Side-chain swaps in a nanobody against chorismate mutase

The target is chorismate mutase from Actinomycetes: MLALRGATQVASNDPHEIVRATTELLRELVTRNALDPADLISIWFTASPDLTAAYPARAAREMGFVDVPLMCASEIDVPGGSPRAVRVLIHTHSARPRAEAAHVYLHGAASLRPDLVTGAPAGSVEA

The starting nanobody, numbered sequentially like the target rather than by an antibody scheme, is: EVQLVESGGGVVQPGGSLRLSCVASRIIFRLSTMAWYRQTPGNQRDWLATILPNGFALYADSVKGRFTVSRDNAKNTVYLQMNSLRPEDTALYYCRDSRRDYWGQGTLVTVSS

Folding the sequences together gives this model.
């Protein structure tokens, strides 16, 4: 079993932007990790408190992830937290070791984990 | 019983193209998630592409831009269009019904240099 993490940032609290950006993030996570969607166990989405216009999980439903359990949550509103962020946690069937996981940080979210932009293993500064 | 039958494999020169077909029977094909894999001797099957029931397609980095997966629900068929073939694409190619974890018998693609 393998866990994968990703994040992205949108320009505004707009339902189409949230869904499009989350779709892009999911596609990159699947592509970079060579994941068959049928092997996905669960997808967890979080959104910063300023994102209320759509559930990020709508992206997965519109992509057609029909058998994967999905969960959305609002992030705790910590002062100084990153605005307009969507984060994803994926659990999947995989024989690949944890060190080979390609976590994905797009757009403004790349600044949260500069050590991960090149595909290097995690040294997290922010959760 | 569910059957998946791949076809369209063969011998092709580097840079060439092939179109693989997989015909499904005894499944509700319009609801199926279909995938293509390939395998070389002594190795695990590698995921290449998945097409979801609504036609959304996902690709492994190794084939993105060269391979295209598509489906024809009226014919219960999934296709893999393979362009710009390389010797390393030589493999046995399988289709998979991902919801029920059924596999075809495979079709051999040989890219000879």
């Amino acid at each position: 079993m393998l866990a994968l993490r990703g994040a992205t940032q949108v320009a505004s609290n707009d339902p189409h932007e949230i869904v499009r950006a989350t779709t892009e993030l999911l596609r990159e996570l699947v592509t970079r990790n060579a994941l068959d969607p049928a092997d996905l166990i669960s997808i967890w989405f979080t959104a910063s408190p300023d994102l209320t216009a759509a559930y990020p999980a709508r992206a997965a439903r519109e992509m057609g992830f029909v058998d994967v359990p999905l969960m959305c949550a609002s992030e705790i509103d910590v002062p100084g937290g990153s605005p307009r962020a969507v984060r994803v946690l994926i659990h999947t069937h995989s024989a690949r070791p944890r060190a080979e996981a390609a976590h994905v940080y797009l757009h403004g979210a790349a600044s949260l984990r500069p050590d991960l932009v090149t595909g290097a293993p995690a040294g997290s500064v922010e959760a | 019983e569910v059957q998946l039958v791949e076809s369209g494999g063969g011998v092709v020169q580097p840079g060439g193209s092939l179109r693989l077909s997989c015909v499904a029977s005894r499944i509700i094909f319009r609801l199926s998630t279909m995938a293509w894999y390939r395998q070389t001797p002594g190795n695990q099957r590698d995921w290449l592409a998945t097409i979801l029931p609504n036609g959304f397609a996902l690709y492994a980095d190794s084939v993105k831009g060269r391979f295209t997966v598509s489906r024809d629900n009226a014919k219960n068929t999934v296709y893999l269009q393979m362009n710009s073939l390389r010797p390393e694409d030589t493999a046995l190619y399988y289709c998979r019904d991902s919801r029920r974890d059924y596999w075809g018998q495979g079709t051999l693609v040989t890219v000879s240099s």

All structures and outcomes here come from computation, not from experiment.

The first candidate carries L58W in CDR2, and predicted binding is diminished relative to the template, the best design so far. The binder's Leu58 nestles among target Arg27, Val30, Pro37 and Phe65. With tryptophan the complex cannot be placed reliably, perhaps because the double ring is too bulky for this site.

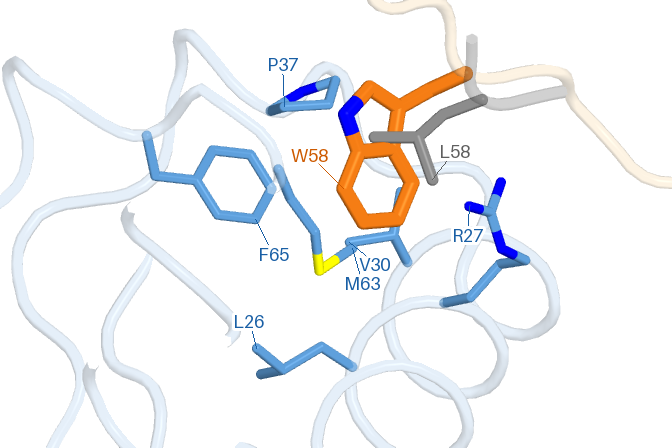
L58W near target Arg27, Val30, Pro37 and Phe65, with the old side chain gray, the new one orange and target residues blue. These views use one predicted model apiece and draw its polar contacts as dashes; a bond that most other predictions lack is treated as absent in the text.

Carrying L52W, also in CDR2, the nanobody is predicted to be a much weaker binder than the template. Leu52 lies against target Met63, Gly64 and Phe65, where a helix gives way to a loop. Tryptophan leaves the binding position uncertain; a large, rigid ring may not fit there.

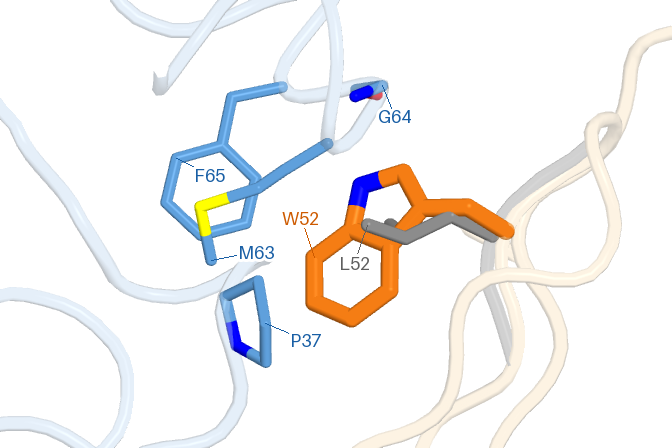
L52W, laid onto the earlier design's pose, near target Met63, Gly64 and Phe65.

Once F56L is made in CDR2, the modelled interaction is undermined. Phe56 spans the target's helical residues Thr23, Arg27 and Met63, whereas leucine reaches only Met63. The broad face of the ring seems to provide coverage that a smaller hydrophobic group cannot.

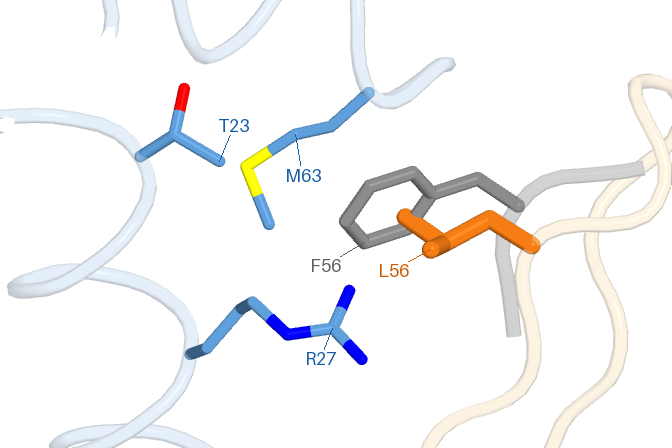
F56L with target Thr23, Arg27 and Met63.

With L52N, predicted affinity worsens sharply. No dependable arrangement emerges to replace leucine's contacts with target Met63, Gly64 and Phe65. Asparagine is close to leucine in size but polar, which suggests that this spot favors a nonpolar side chain.

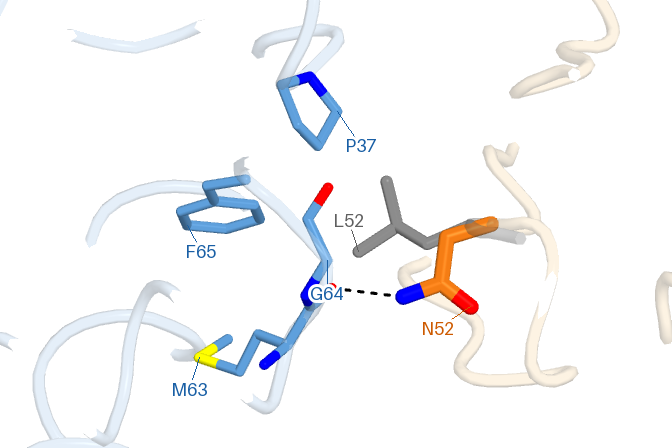
L52N with target Met63, Gly64 and Phe65.

Here S98R, in CDR3, is examined, and computed binding is diminished. Ser98 rests against target Ala38; arginine keeps that contact and adds a hydrogen bond to the Ala38 backbone. The contacts do not explain the loss, and an extra hydrogen bond is evidently no guarantee of a gain.

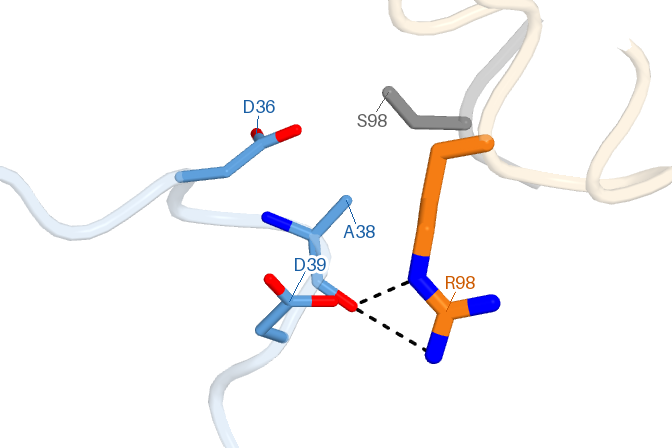
S98R with target Asp36, Ala38 and Asp39.

Carrying L52Q and N54D in CDR2, the candidate is expected to bind far more weakly than the template. Leu52 covers target Met63 through Phe65, and Asn54 hydrogen-bonds to the backbone of target Glu62. The new complex is too uncertain to interpret. Polarity at 52 or a negative charge near Glu62 could each be responsible.

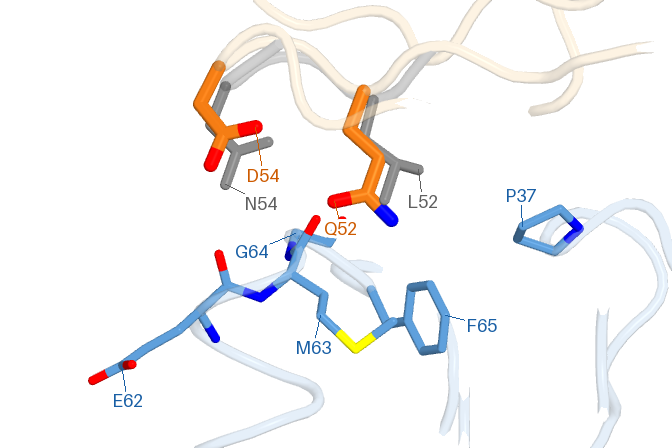
L52Q and N54D, laid onto the earlier design's pose, near target Glu62, Met63, Gly64 and Phe65.

Once L52I is made, the predicted interaction weakens. Isoleucine keeps target Gly64 but lets go of Met63 and Phe65. Elsewhere, binder Trp47 loses Val30, Phe56 loses Thr23, and Asn54 loses its bond to Glu62. Branching close to the backbone may fit poorly here and unsettle the neighbors.

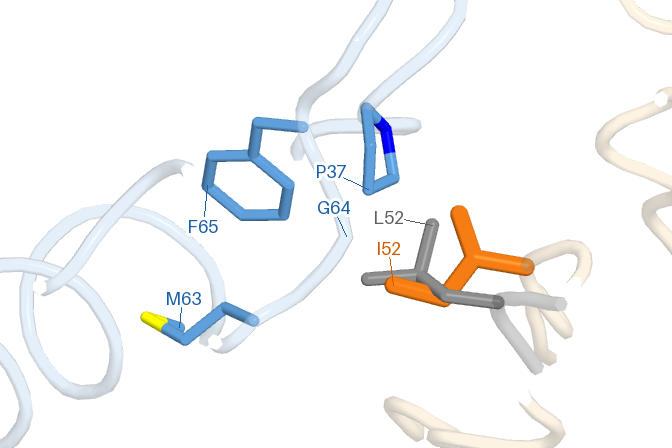
L52I with target Met63, Gly64 and Phe65.

For A35G in CDR1 together with F56W, computed affinity is much worse. The binder's Ala35 only grazes target Asp36, while Phe56 covers Thr23, Arg27 and Met63. The candidate finds no trustworthy position on the target. Glycine may loosen the fold or tryptophan may crowd the helices, but their effects cannot be separated.

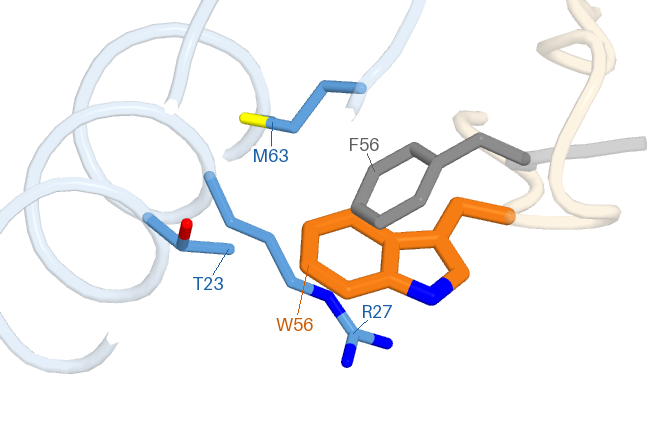
F56W with target Thr23, Arg27 and Met63.

Here T33I in CDR1 and A57E in CDR2 are examined, and predicted binding is enhanced. Thr33 has no lasting contact, while isoleucine brushes target Val66 and Asp67. Glu57 keeps alanine's backbone hydrogen bond to target Arg27. These modest changes do not clearly explain the gain or single out either swap. Both enter the template.

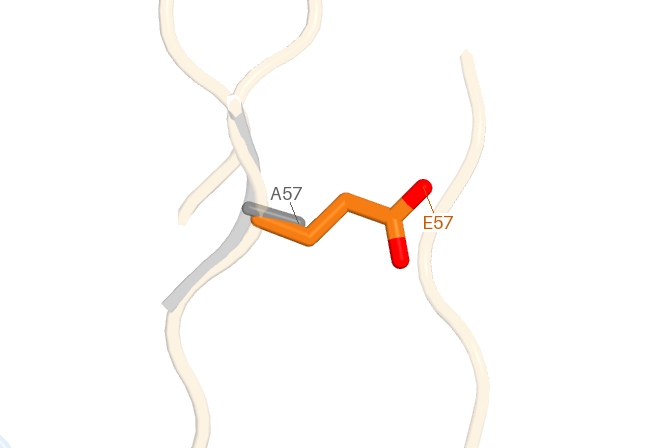
A57E, with no target residue close enough to be drawn.

Carrying I33S and L58R, the nanobody is predicted to be a far weaker binder than the new template. Ile33 skims target Val66 and Asp67, and Leu58 sits among Arg27, Val30, Pro37 and Phe65; afterward, the docking is unreliable. A positive charge in a largely nonpolar site beside target Arg27 is plausibly costly, though serine may contribute too.

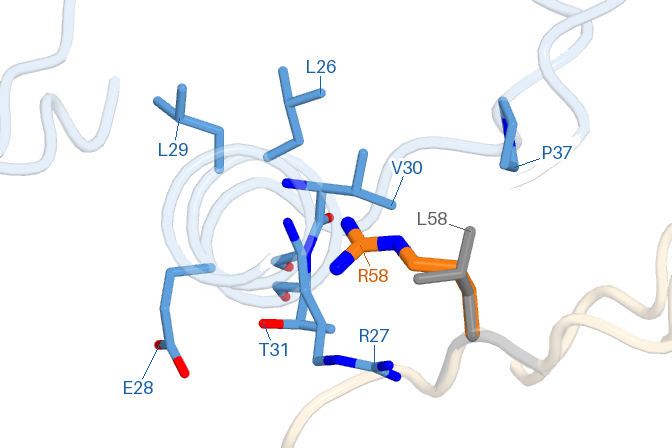
L58R, laid onto the earlier design's pose, near target Arg27, Val30, Thr31 and Pro37.

Once L58F and the CDR3 swap R100N are made, the modelled interaction is strengthened. Phenylalanine keeps leucine's partners and adds target Met63, while position 100 has no steady contact in either form. Binder Trp47 gains Pro37 and Arg99 settles against Asp67, although Leu52 loses Phe65. Better filling by the ring is a plausible cause, but this pairing cannot establish it. Both swaps join the template.

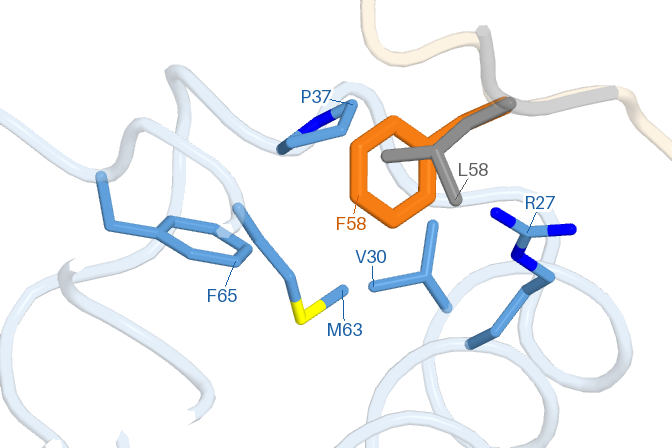
L58F with target Arg27, Val30, Pro37, Met63 and Phe65.

With R99K in CDR3, predicted affinity worsens. Lysine, like arginine, lies against the target's loop residue Asp67 and forms a salt bridge with it, so the contacts leave the difference unexplained. Arginine's flat, broader charged group may simply pair better with a carboxylate.

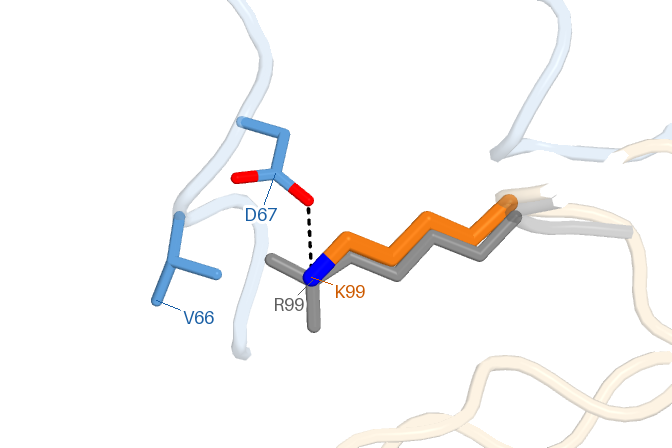
R99K with target Val66 and Asp67.

Here I33R and the CDR2 swap Y59L are examined, and computed binding is greatly diminished. In this template Ile33 touches target Ala38; arginine keeps that and adds a salt bridge to Asp67. Leu59 only grazes target Thr31, losing Tyr59's backbone hydrogen bond. Binder Asn54 also loses a bond to the Met63 backbone, and Arg99 its close fit against Asp67. The arginines may compete, but neither swap is tested alone.

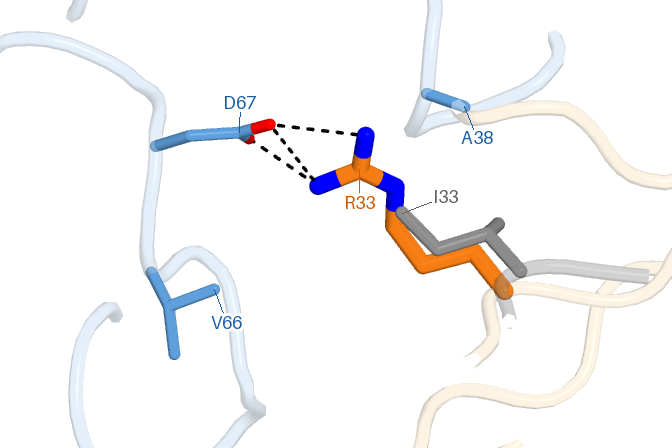
I33R with target Ala38, Val66 and Asp67.

Carrying F56D, the candidate is expected to be a much weaker binder than the template. Aspartate trades the ring's coverage of target Thr23, Arg27 and Met63 for a salt bridge to Arg27. Binder Leu52 regains Phe65, but Asn54 and Tyr59 lose their hydrogen bonds to Met63 and Thr31, and Arg99 sits less snugly on Asp67. A charge pair apparently cannot replace the aromatic surface.

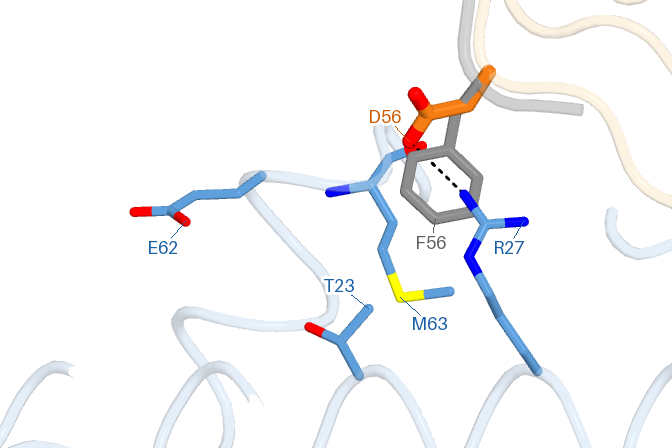
F56D with target Thr23, Arg27, Glu62 and Met63.

Once F58I is made, the predicted interaction is undermined. Isoleucine holds target Arg27, Val30 and Pro37 but misses Met63 and Phe65. Binder Leu52 picks up Phe65, while Asn54 loses its bond to Met63. This lone swap supports the idea that phenylalanine's reach matters.

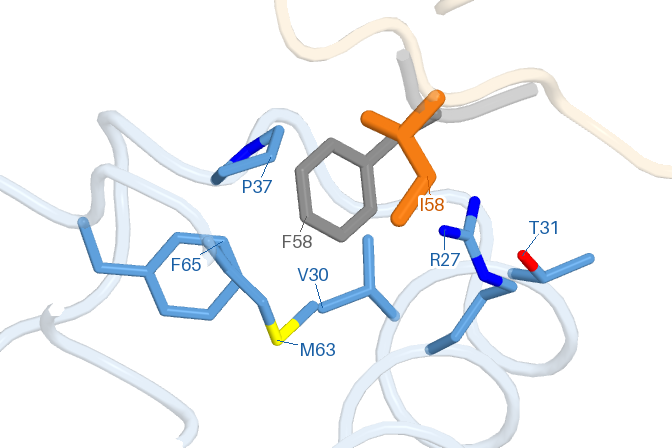
F58I with target Arg27, Val30, Pro37, Met63 and Phe65.

With L52M, predicted affinity improves. Leu52 now touches only target Gly64, and methionine extends to Pro37 as well, although binder Asn54 loses its bond to Met63. A flexible, unbranched, nonpolar chain probably suits this space better than branched, bulky or polar ones. Met52 is carried into the template.

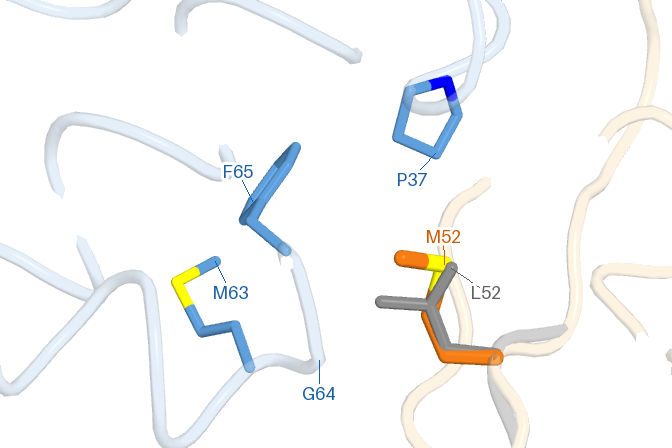
L52M with target Pro37, Met63, Gly64 and Phe65.

Here Y59N is examined, and modelled binding is essentially unaffected. Tyr59's backbone hydrogen bond to target Thr31 gives way to a glancing touch, while binder Trp47 loses Val30 and Asp61 loses Thr31. These contacts seem to matter little in this setting. The template keeps tyrosine.

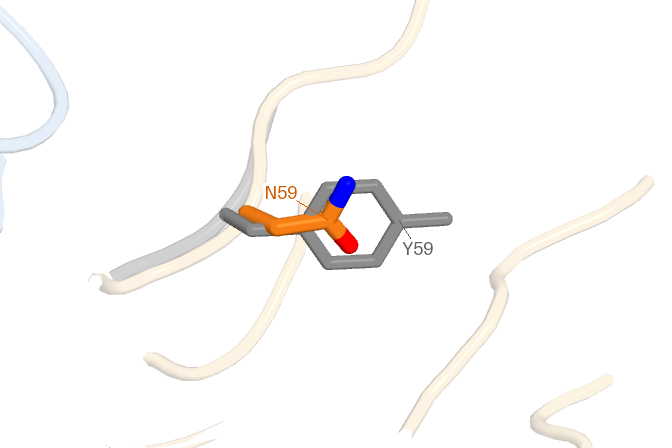
Y59N, with no target residue close enough to be drawn.

Carrying M52A and F58L, the nanobody is predicted to be a weaker binder than the template. Alanine gives up methionine's hold on target Pro37 and Gly64, merely skimming Met63 and Gly64. Leu58 touches Arg27 but loses phenylalanine's contact with Met63. Binder Ile33 also leaves Ala38, and Arg99 loosens against Asp67. Shrinking both side chains probably underfills the patch, though their shares are unknown.

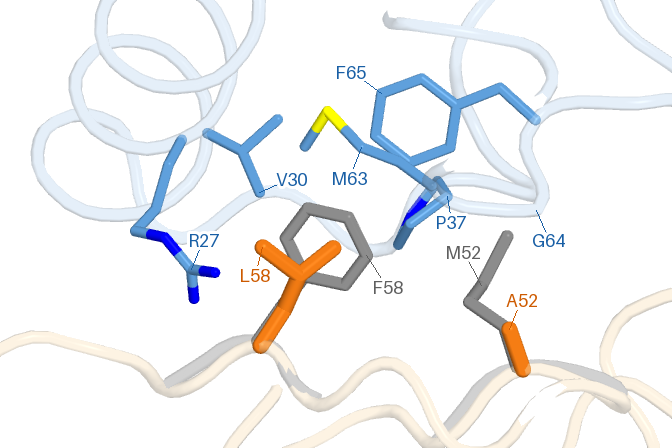
M52A and F58L with target Pro37, Met63, Gly64 and Phe65.

The best design overall carries T33I, L52M, A57E, L58F and R100N. It has a confidently modelled interface and is predicted to bind far better than the starting nanobody: EVQLVESGGGVVQPGGSLRLSCVASRIIFRLSIMAWYRQTPGNQRDWLATIMPNGFEFYADSVKGRFTVSRDNAKNTVYLQMNSLRPEDTALYYCRDSRNDYWGQGTLVTVSS

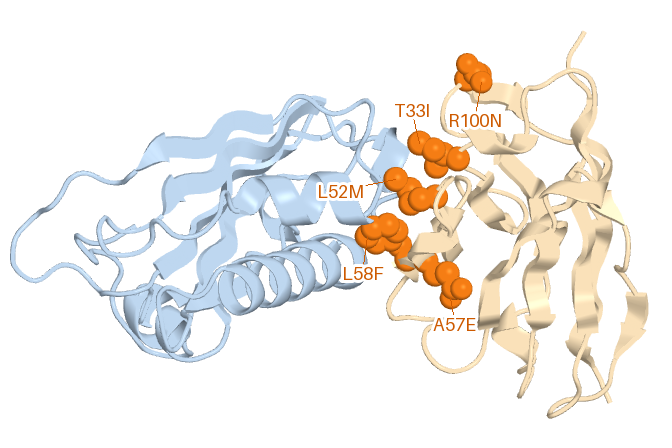
The whole final complex, with the target pale blue, the binder pale orange and side chains that differ from the start as orange spheres.

For this target, the predictions favor well-fitted nonpolar side chains in CDR2: methionine at binder position 52 against target Pro37 and Gly64, phenylalanine at 56 across Arg27 and Met63, and phenylalanine at 58 among Val30, Pro37, Met63 and Phe65. In CDR3 they favor arginine at 99, facing Asp67, and serine over arginine at 98. Ile33, Glu57 and Asn100 are retained, but their individual value is unresolved.

The modelled interface also rests on binder residues that were never varied. Trp47 covers target Val30 and the stretch from Ala34 to Pro37, Tyr37 and Thr50 hydrogen-bond to Asp36, and Arg96 forms salt bridges with Asp36 and Asp39.

The predictions argue against tryptophan at 52 or 58, polar residues or isoleucine at 52, and smaller side chains at 56 or 58. Above all, they disfavor giving up a close nonpolar fit for a salt bridge, whereas position 59 tolerates asparagine in place of tyrosine.